# Designing an antibody against a Hyphomicrobiaceae core-binding domain

The target is a core-binding (CB) domain-containing protein from Hyphomicrobiaceae.

Target sequence: MRKFNAENERVKRGYIDFLRHADGKSEATIDKCAAALNRFEESTGFKPFKNFYIEQAKRFKLKLERSRNPNSGEPLSVATRGATRRLVKVFFKWLAFRPGCRSKIHPADAEYFNLTAKDKAVAHAL

Starting antibody Fv, numbered sequentially along each chain: VH: EVKLEESGGGLVQPGGSMKLSCAASGFSFSNYPMDWVRQSPEKGLEWVAEIFKKVSSYAIHYAESVKGRFTVSRDDSKSSVYLQMNSLRAEDTGIYYCSGPGDSYWGQGTLVTVSA VL: QVVLTQSPGIMSASPGEKVTITCSASSSVDSMYWFQQKPGTSPKLWIYSYDNLASGVPARFRGSGSGTSYSLTISRMEAEDAATYYCQQYDKYPITFGGGTKLEIK

All structures and effects described here are computational predictions, not measurements.

## CDR-H1 and the light-chain framework

The first candidate puts lysine in place of heavy-chain Tyr32, in CDR-H1, and computed binding drops sharply. The tyrosine rests against the target's Ile16 and Ala34 and hydrogen-bonds to its Asp31. With lysine, the antibody cannot be placed reliably. A flexible, charged chain is probably a poor substitute for a ring that covers nonpolar surface.

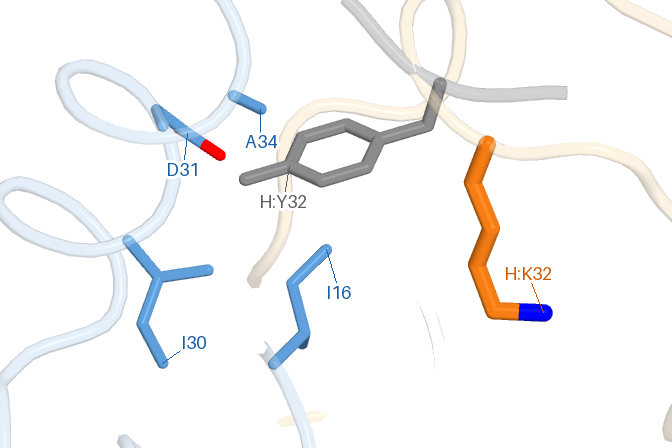
Lysine in place of heavy-chain Tyr32 near target Ile16, Asp31 and Ala34, with the old side chain gray, the new one orange and target residues blue. Throughout, dashed lines are the polar contacts of just the one model drawn; the text follows the consensus of the predictions, so the two can differ.

Alanine in place of Tyr48, in the light-chain framework, leaves predicted affinity about the same. The ring's contact with the target's Asp17 and His21 mostly disappears. Meanwhile, heavy-chain Asp35 and Glu50 gain salt bridges to target Arg13, which may compensate. The starting design remains the incumbent, the best so far.

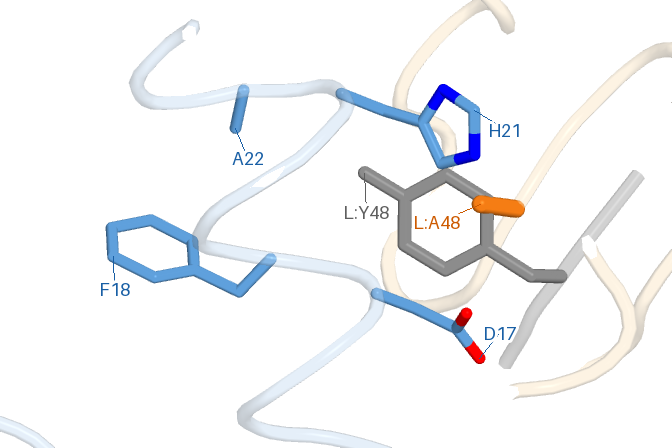
Alanine in place of light-chain Tyr48, beside target Asp17, Phe18 and His21.

## CDR-H2 and the target's N-terminal end

Glutamate in place of heavy-chain Phe52 is predicted to destabilize the complex severely. The phenylalanine lies against the target's Phe4 and Glu9, and the variant has no dependable binding position. The change removes an aromatic partner for Phe4 and brings a negative charge toward Glu9, either of which could hurt.

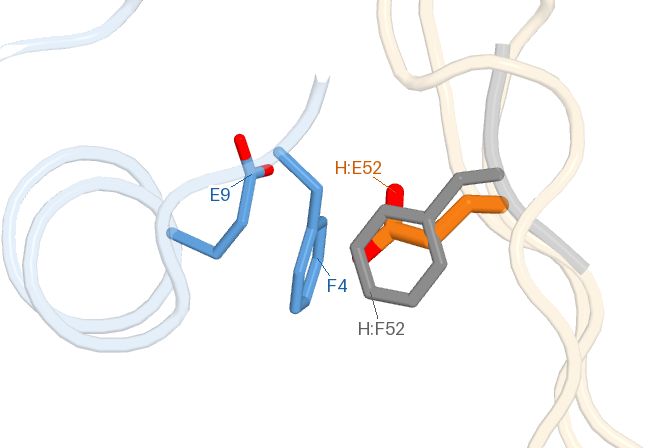
Glutamate in place of heavy-chain Phe52, near target Phe4 and Glu9.

With glutamine in place of the same Phe52, the candidate falls far behind in the prediction, again without a trustworthy pose. Glutamine is neutral, so charge repulsion cannot explain both results. The likelier common cause is the loss of the hydrophobic ring beside target Phe4.

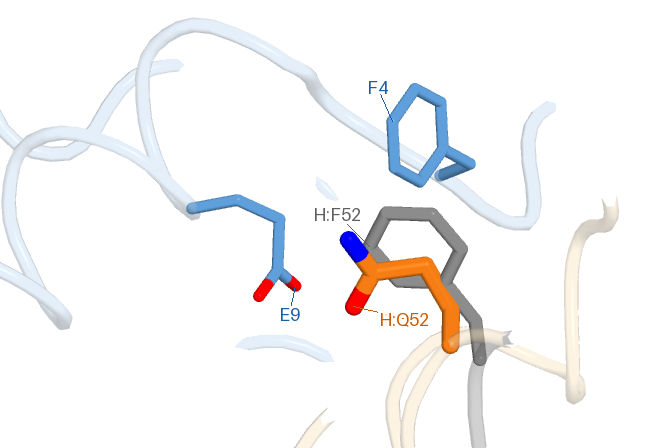
Glutamine in place of heavy-chain Phe52, laid onto the earlier design's pose near target Phe4 and Glu9.

Arginine in place of heavy-chain Ser56 is expected to reduce affinity greatly. The serine hydrogen-bonds to the backbone of target Lys3, while the arginine variant finds no convincing fit. A long, positive side chain may be too bulky here, or unwelcome near the lysine.

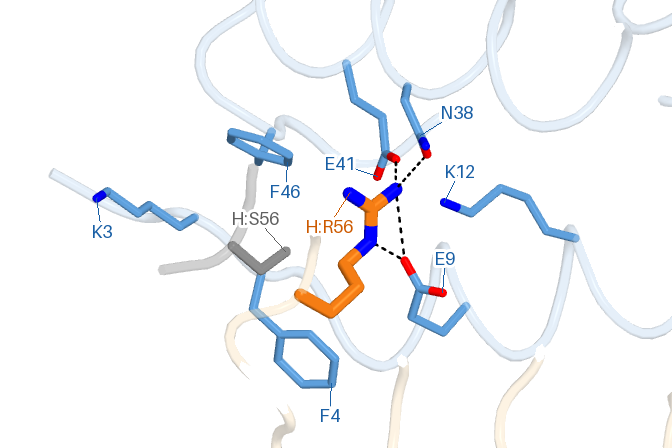
Arginine in place of heavy-chain Ser56, with target Lys3, Phe4, Glu9 and Lys12 among the surrounding residues.

Next door, aspartate replaces heavy-chain Ser57, and computed binding goes up. Where serine only grazes target Lys3, aspartate sits against it. No salt bridge appears, but a negative group plausibly suits this positive neighbor. Although heavy-chain Lys53 loses some contact with target Asn38, this candidate becomes the incumbent.

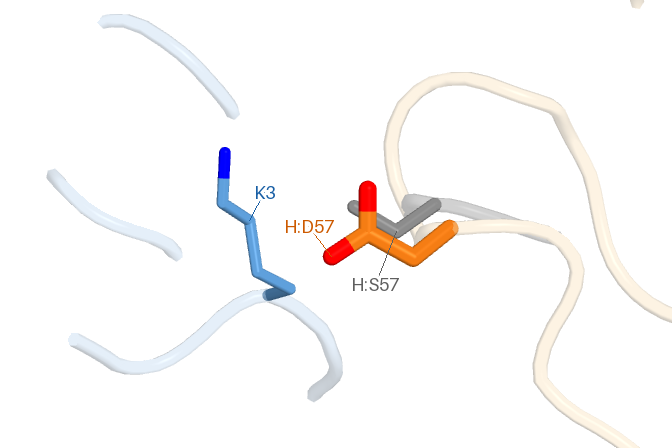
Aspartate in place of heavy-chain Ser57, next to target Lys3.

## The light-chain framework near target His21

Alanine in place of light-chain Tyr48, now tried alongside heavy-chain Asp57, gives lower predicted affinity. Contact with the target's Asp17 and His21 fades as before. This time light-chain Ser55 also stops resting against His21, and the extra salt bridges to Arg13 are not gained. The ring's value seems to depend on how the rest of the interface settles. Tyr48 stays.

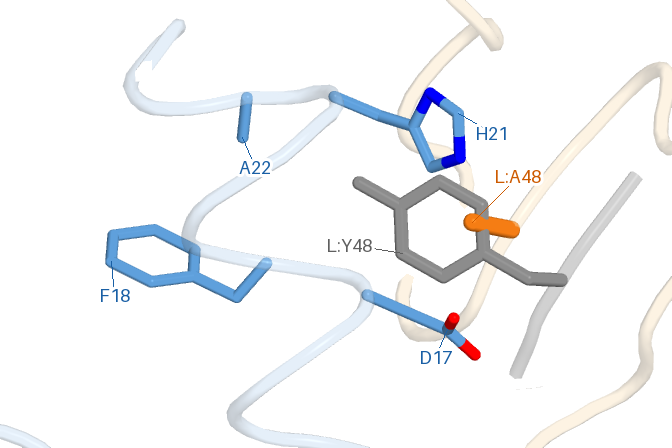
Alanine in place of light-chain Tyr48, with target Asp17, His21 and Ala22 nearby.

## Charged and polar positions across the heavy chain

The next candidate makes three heavy-chain changes: lysine in place of Phe27 in CDR-H1, glutamate in place of Lys53 in CDR-H2, and serine in place of Asp103 in CDR-H3. It comes out ahead in the prediction and becomes the incumbent.

Phe27 hardly reaches the target's Glu27 and Asp31, whereas lysine forms salt bridges with them, despite lying near target Arg20. Heavy-chain Ser28 loses its hold on Asp31. At position 53, the salt bridge switches from target Glu9 to Lys12, and the nearby like charge switches from Lys12 to Glu9 and Glu41. Ser103 trades aspartate's salt bridge with target Arg13 for hydrogen bonds to Arg13 and Asp17. Because the changes arrive together, none can take the credit alone.

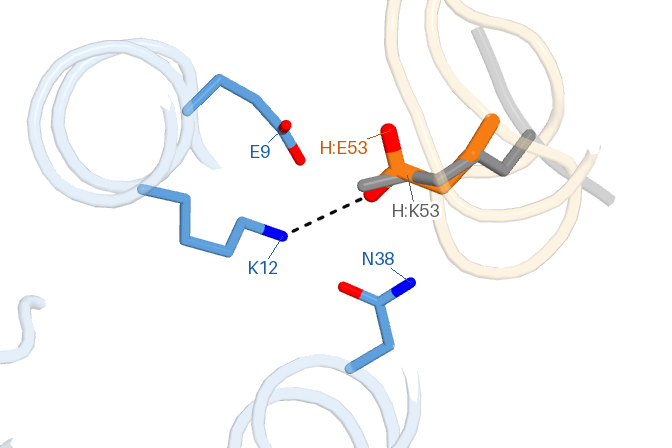
Glutamate in place of heavy-chain Lys53, among target Glu9, Lys12 and Asn38.

Glutamate in place of heavy-chain Tyr32 sends computed binding steeply down, leaving the antibody's position uncertain. In the incumbent, the tyrosine covers target Ile16 and Ala34 and hydrogen-bonds to the side chain and backbone of Asp31. Since either charge does badly here, the ring and its hydroxyl are probably what matter.

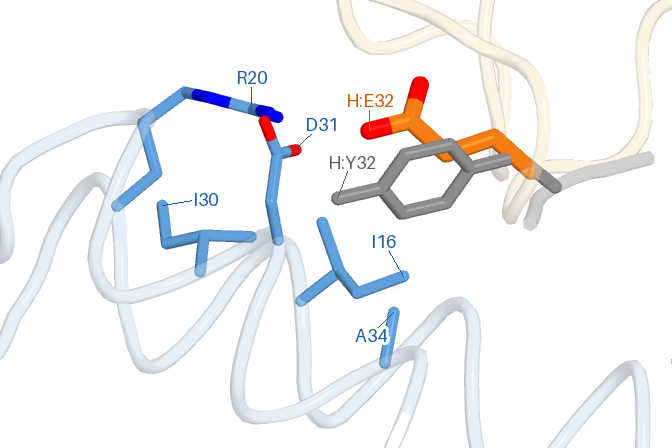
Glutamate in place of heavy-chain Tyr32, laid onto the earlier design's pose near target Ile16, Asp31 and Ala34.

When alanine takes the place of heavy-chain Ser103, predicted affinity is much lower. The hydrogen bonds to target Arg13 and Asp17 vanish, leaving only a faint touch on Arg13, and heavy-chain Tyr105 loses contact with target Arg20. The serine's hydroxyl, which can both donate and accept hydrogen bonds, appears well suited to these oppositely charged neighbors.

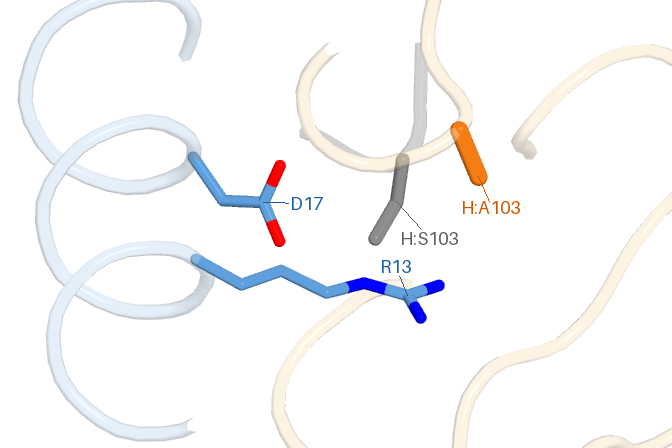
Alanine in place of heavy-chain Ser103, beside target Arg13 and Asp17.

Alanine in place of heavy-chain Ser28, in CDR-H1, makes no real difference to computed binding. By now the serine only brushes target Asp31, as does alanine, so there is probably little to lose. The incumbent keeps its serine.

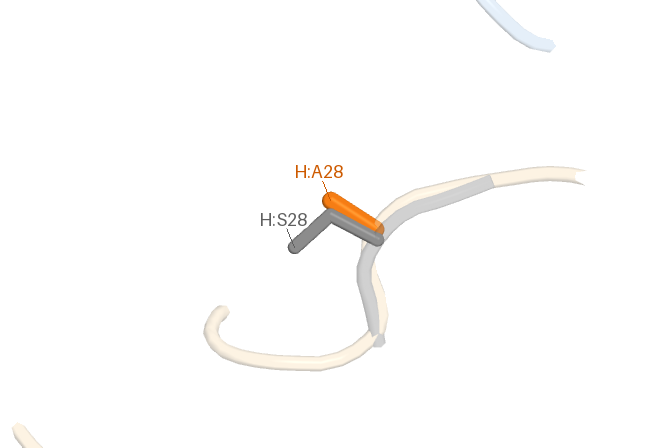
Alanine in place of heavy-chain Ser28, with no target residue close enough to draw.

## The light-chain loops

Histidine in place of light-chain Tyr33, in CDR-L1, finishes level with the incumbent in the prediction. Histidine preserves the hydrogen bond to target Asp17, suggesting that either polar ring can serve, though light-chain Tyr90 loses its bond to the backbone of target Gly14. The change is not kept.

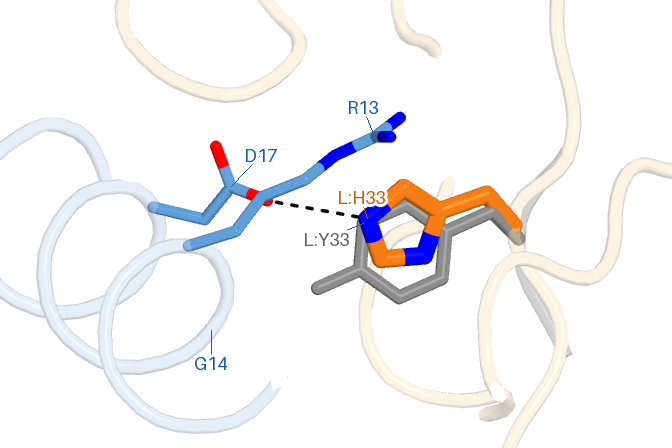
Histidine in place of light-chain Tyr33, near target Arg13, Gly14 and Asp17.

Three light-chain changes follow together: leucine in place of Tyr33, alanine in place of Ser55 in CDR-L2, and tyrosine in place of Asp91 in CDR-L3. The combination is predicted to destabilize the complex substantially. Leucine cannot hydrogen-bond to target Asp17, and Tyr91 loses the backbone hydrogen bond that Asp91 makes to target Arg10. Ala55 keeps serine's contact and backbone bond with target His21. That makes positions 33 and 91 the likelier causes, though neither change is tested alone.

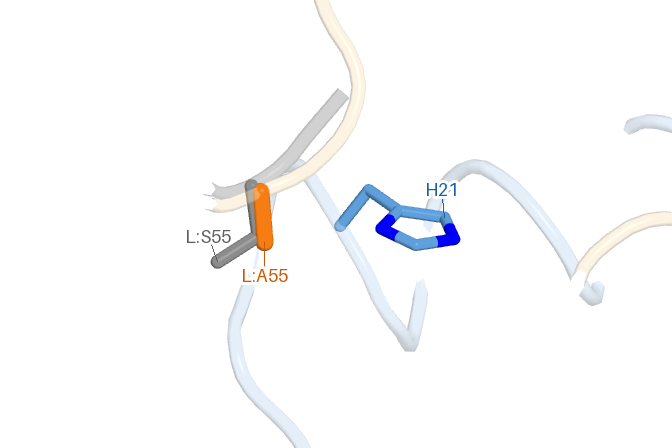
Alanine in place of light-chain Ser55, next to target His21.

## CDR-H3 against the target's helix

Glycine in place of heavy-chain Ser103 puts the candidate far behind in the prediction. As with alanine, the bonds to target Arg13 and Asp17 are gone. Heavy-chain Ser104 picks up a hydrogen bond to target Arg20, but Pro101 loses its own. Glycine may loosen the loop, yet the missing hydroxyl is the explanation that fits both replacements.

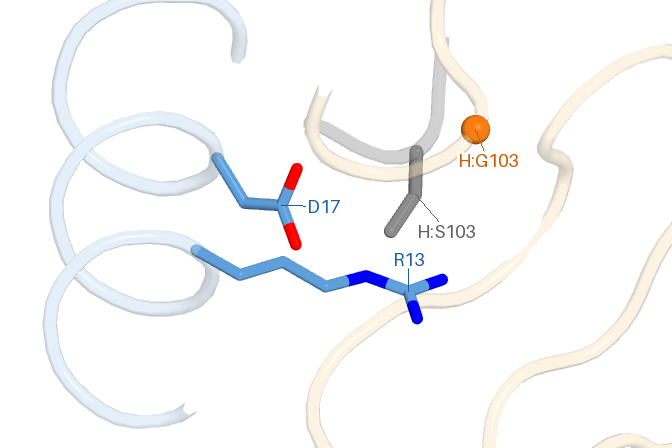
Glycine in place of heavy-chain Ser103, beside target Arg13 and Asp17.

Serine in place of heavy-chain Pro101 is expected to enhance affinity. Proline hydrogen-bonds to target Arg20 through its backbone alone. Serine keeps that bond and also engages the arginine with its hydroxyl, a plausible source of the gain. Elsewhere, heavy-chain Lys27 settles against target Asp31, while heavy-chain Tyr32 loses its bond to that residue's backbone. The change is kept.

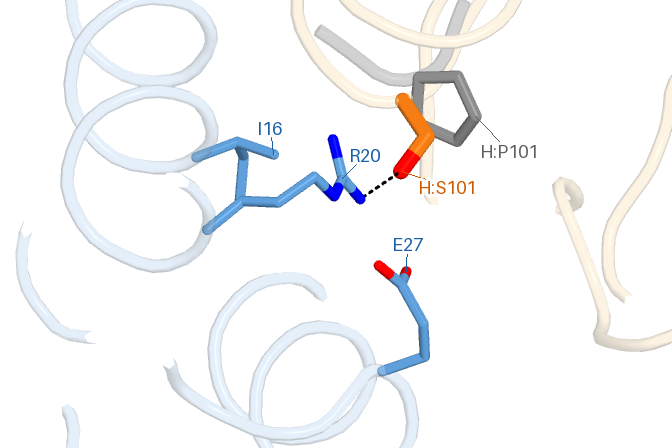
Serine in place of heavy-chain Pro101, near target Ile16, Arg20 and Glu27.

## What this target wants

That last candidate is the best overall, with a confidently modelled interface and much higher predicted affinity than the starting design. It carries five changes, all in the heavy chain: Lys27, Glu53, Asp57, Ser101 and Ser103.

Final design: VH: EVKLEESGGGLVQPGGSMKLSCAASGKSFSNYPMDWVRQSPEKGLEWVAEIFEKVSDYAIHYAESVKGRFTVSRDDSKSSVYLQMNSLRAEDTGIYYCSGSGSSYWGQGTLVTVSA VL: QVVLTQSPGIMSASPGEKVTITCSASSSVDSMYWFQQKPGTSPKLWIYSYDNLASGVPARFRGSGSGTSYSLTISRMEAEDAATYYCQQYDKYPITFGGGTKLEIK

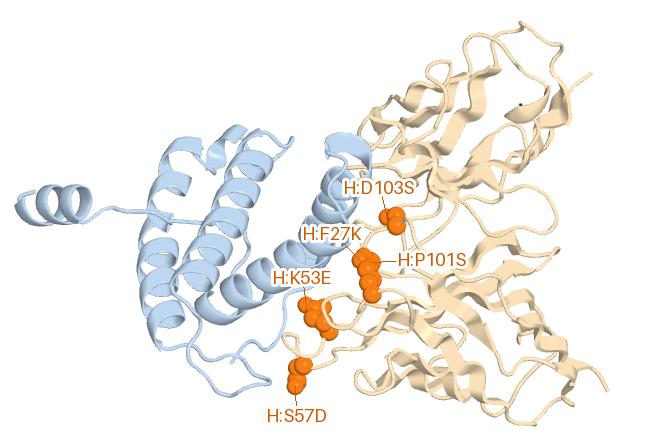
The final complex, with the target pale blue, the binder pale orange and side chains that differ from the start shown as orange spheres.

The predictions favor keeping aromatic rings on the target's nonpolar patches: heavy-chain Tyr32 against Ile16 and Ala34, and heavy-chain Phe52 against Phe4. Light-chain Tyr48, over target Asp17 and His21, is also worth retaining, though its contribution depends on context.

Along the target's charged helix, they favor hydrogen-bonding side chains. Heavy-chain Ser103 links Arg13 and Asp17, heavy-chain Ser101 engages Arg20, and either tyrosine or histidine at light-chain position 33 reaches Asp17.

They also favor complementary charge, with heavy-chain Asp57 beside target Lys3. Heavy-chain Lys27 facing target Glu27 and Asp31, and heavy-chain Glu53 facing target Lys12, fit this pattern but are supported only as a group with Ser103.

In the heavy chain, the predictions argue against charged replacements for Tyr32, polar replacements for Phe52, arginine at position 56, and stripping the hydroxyl from Ser103. In the light chain, they disfavor combining Leu33, Ala55 and Tyr91.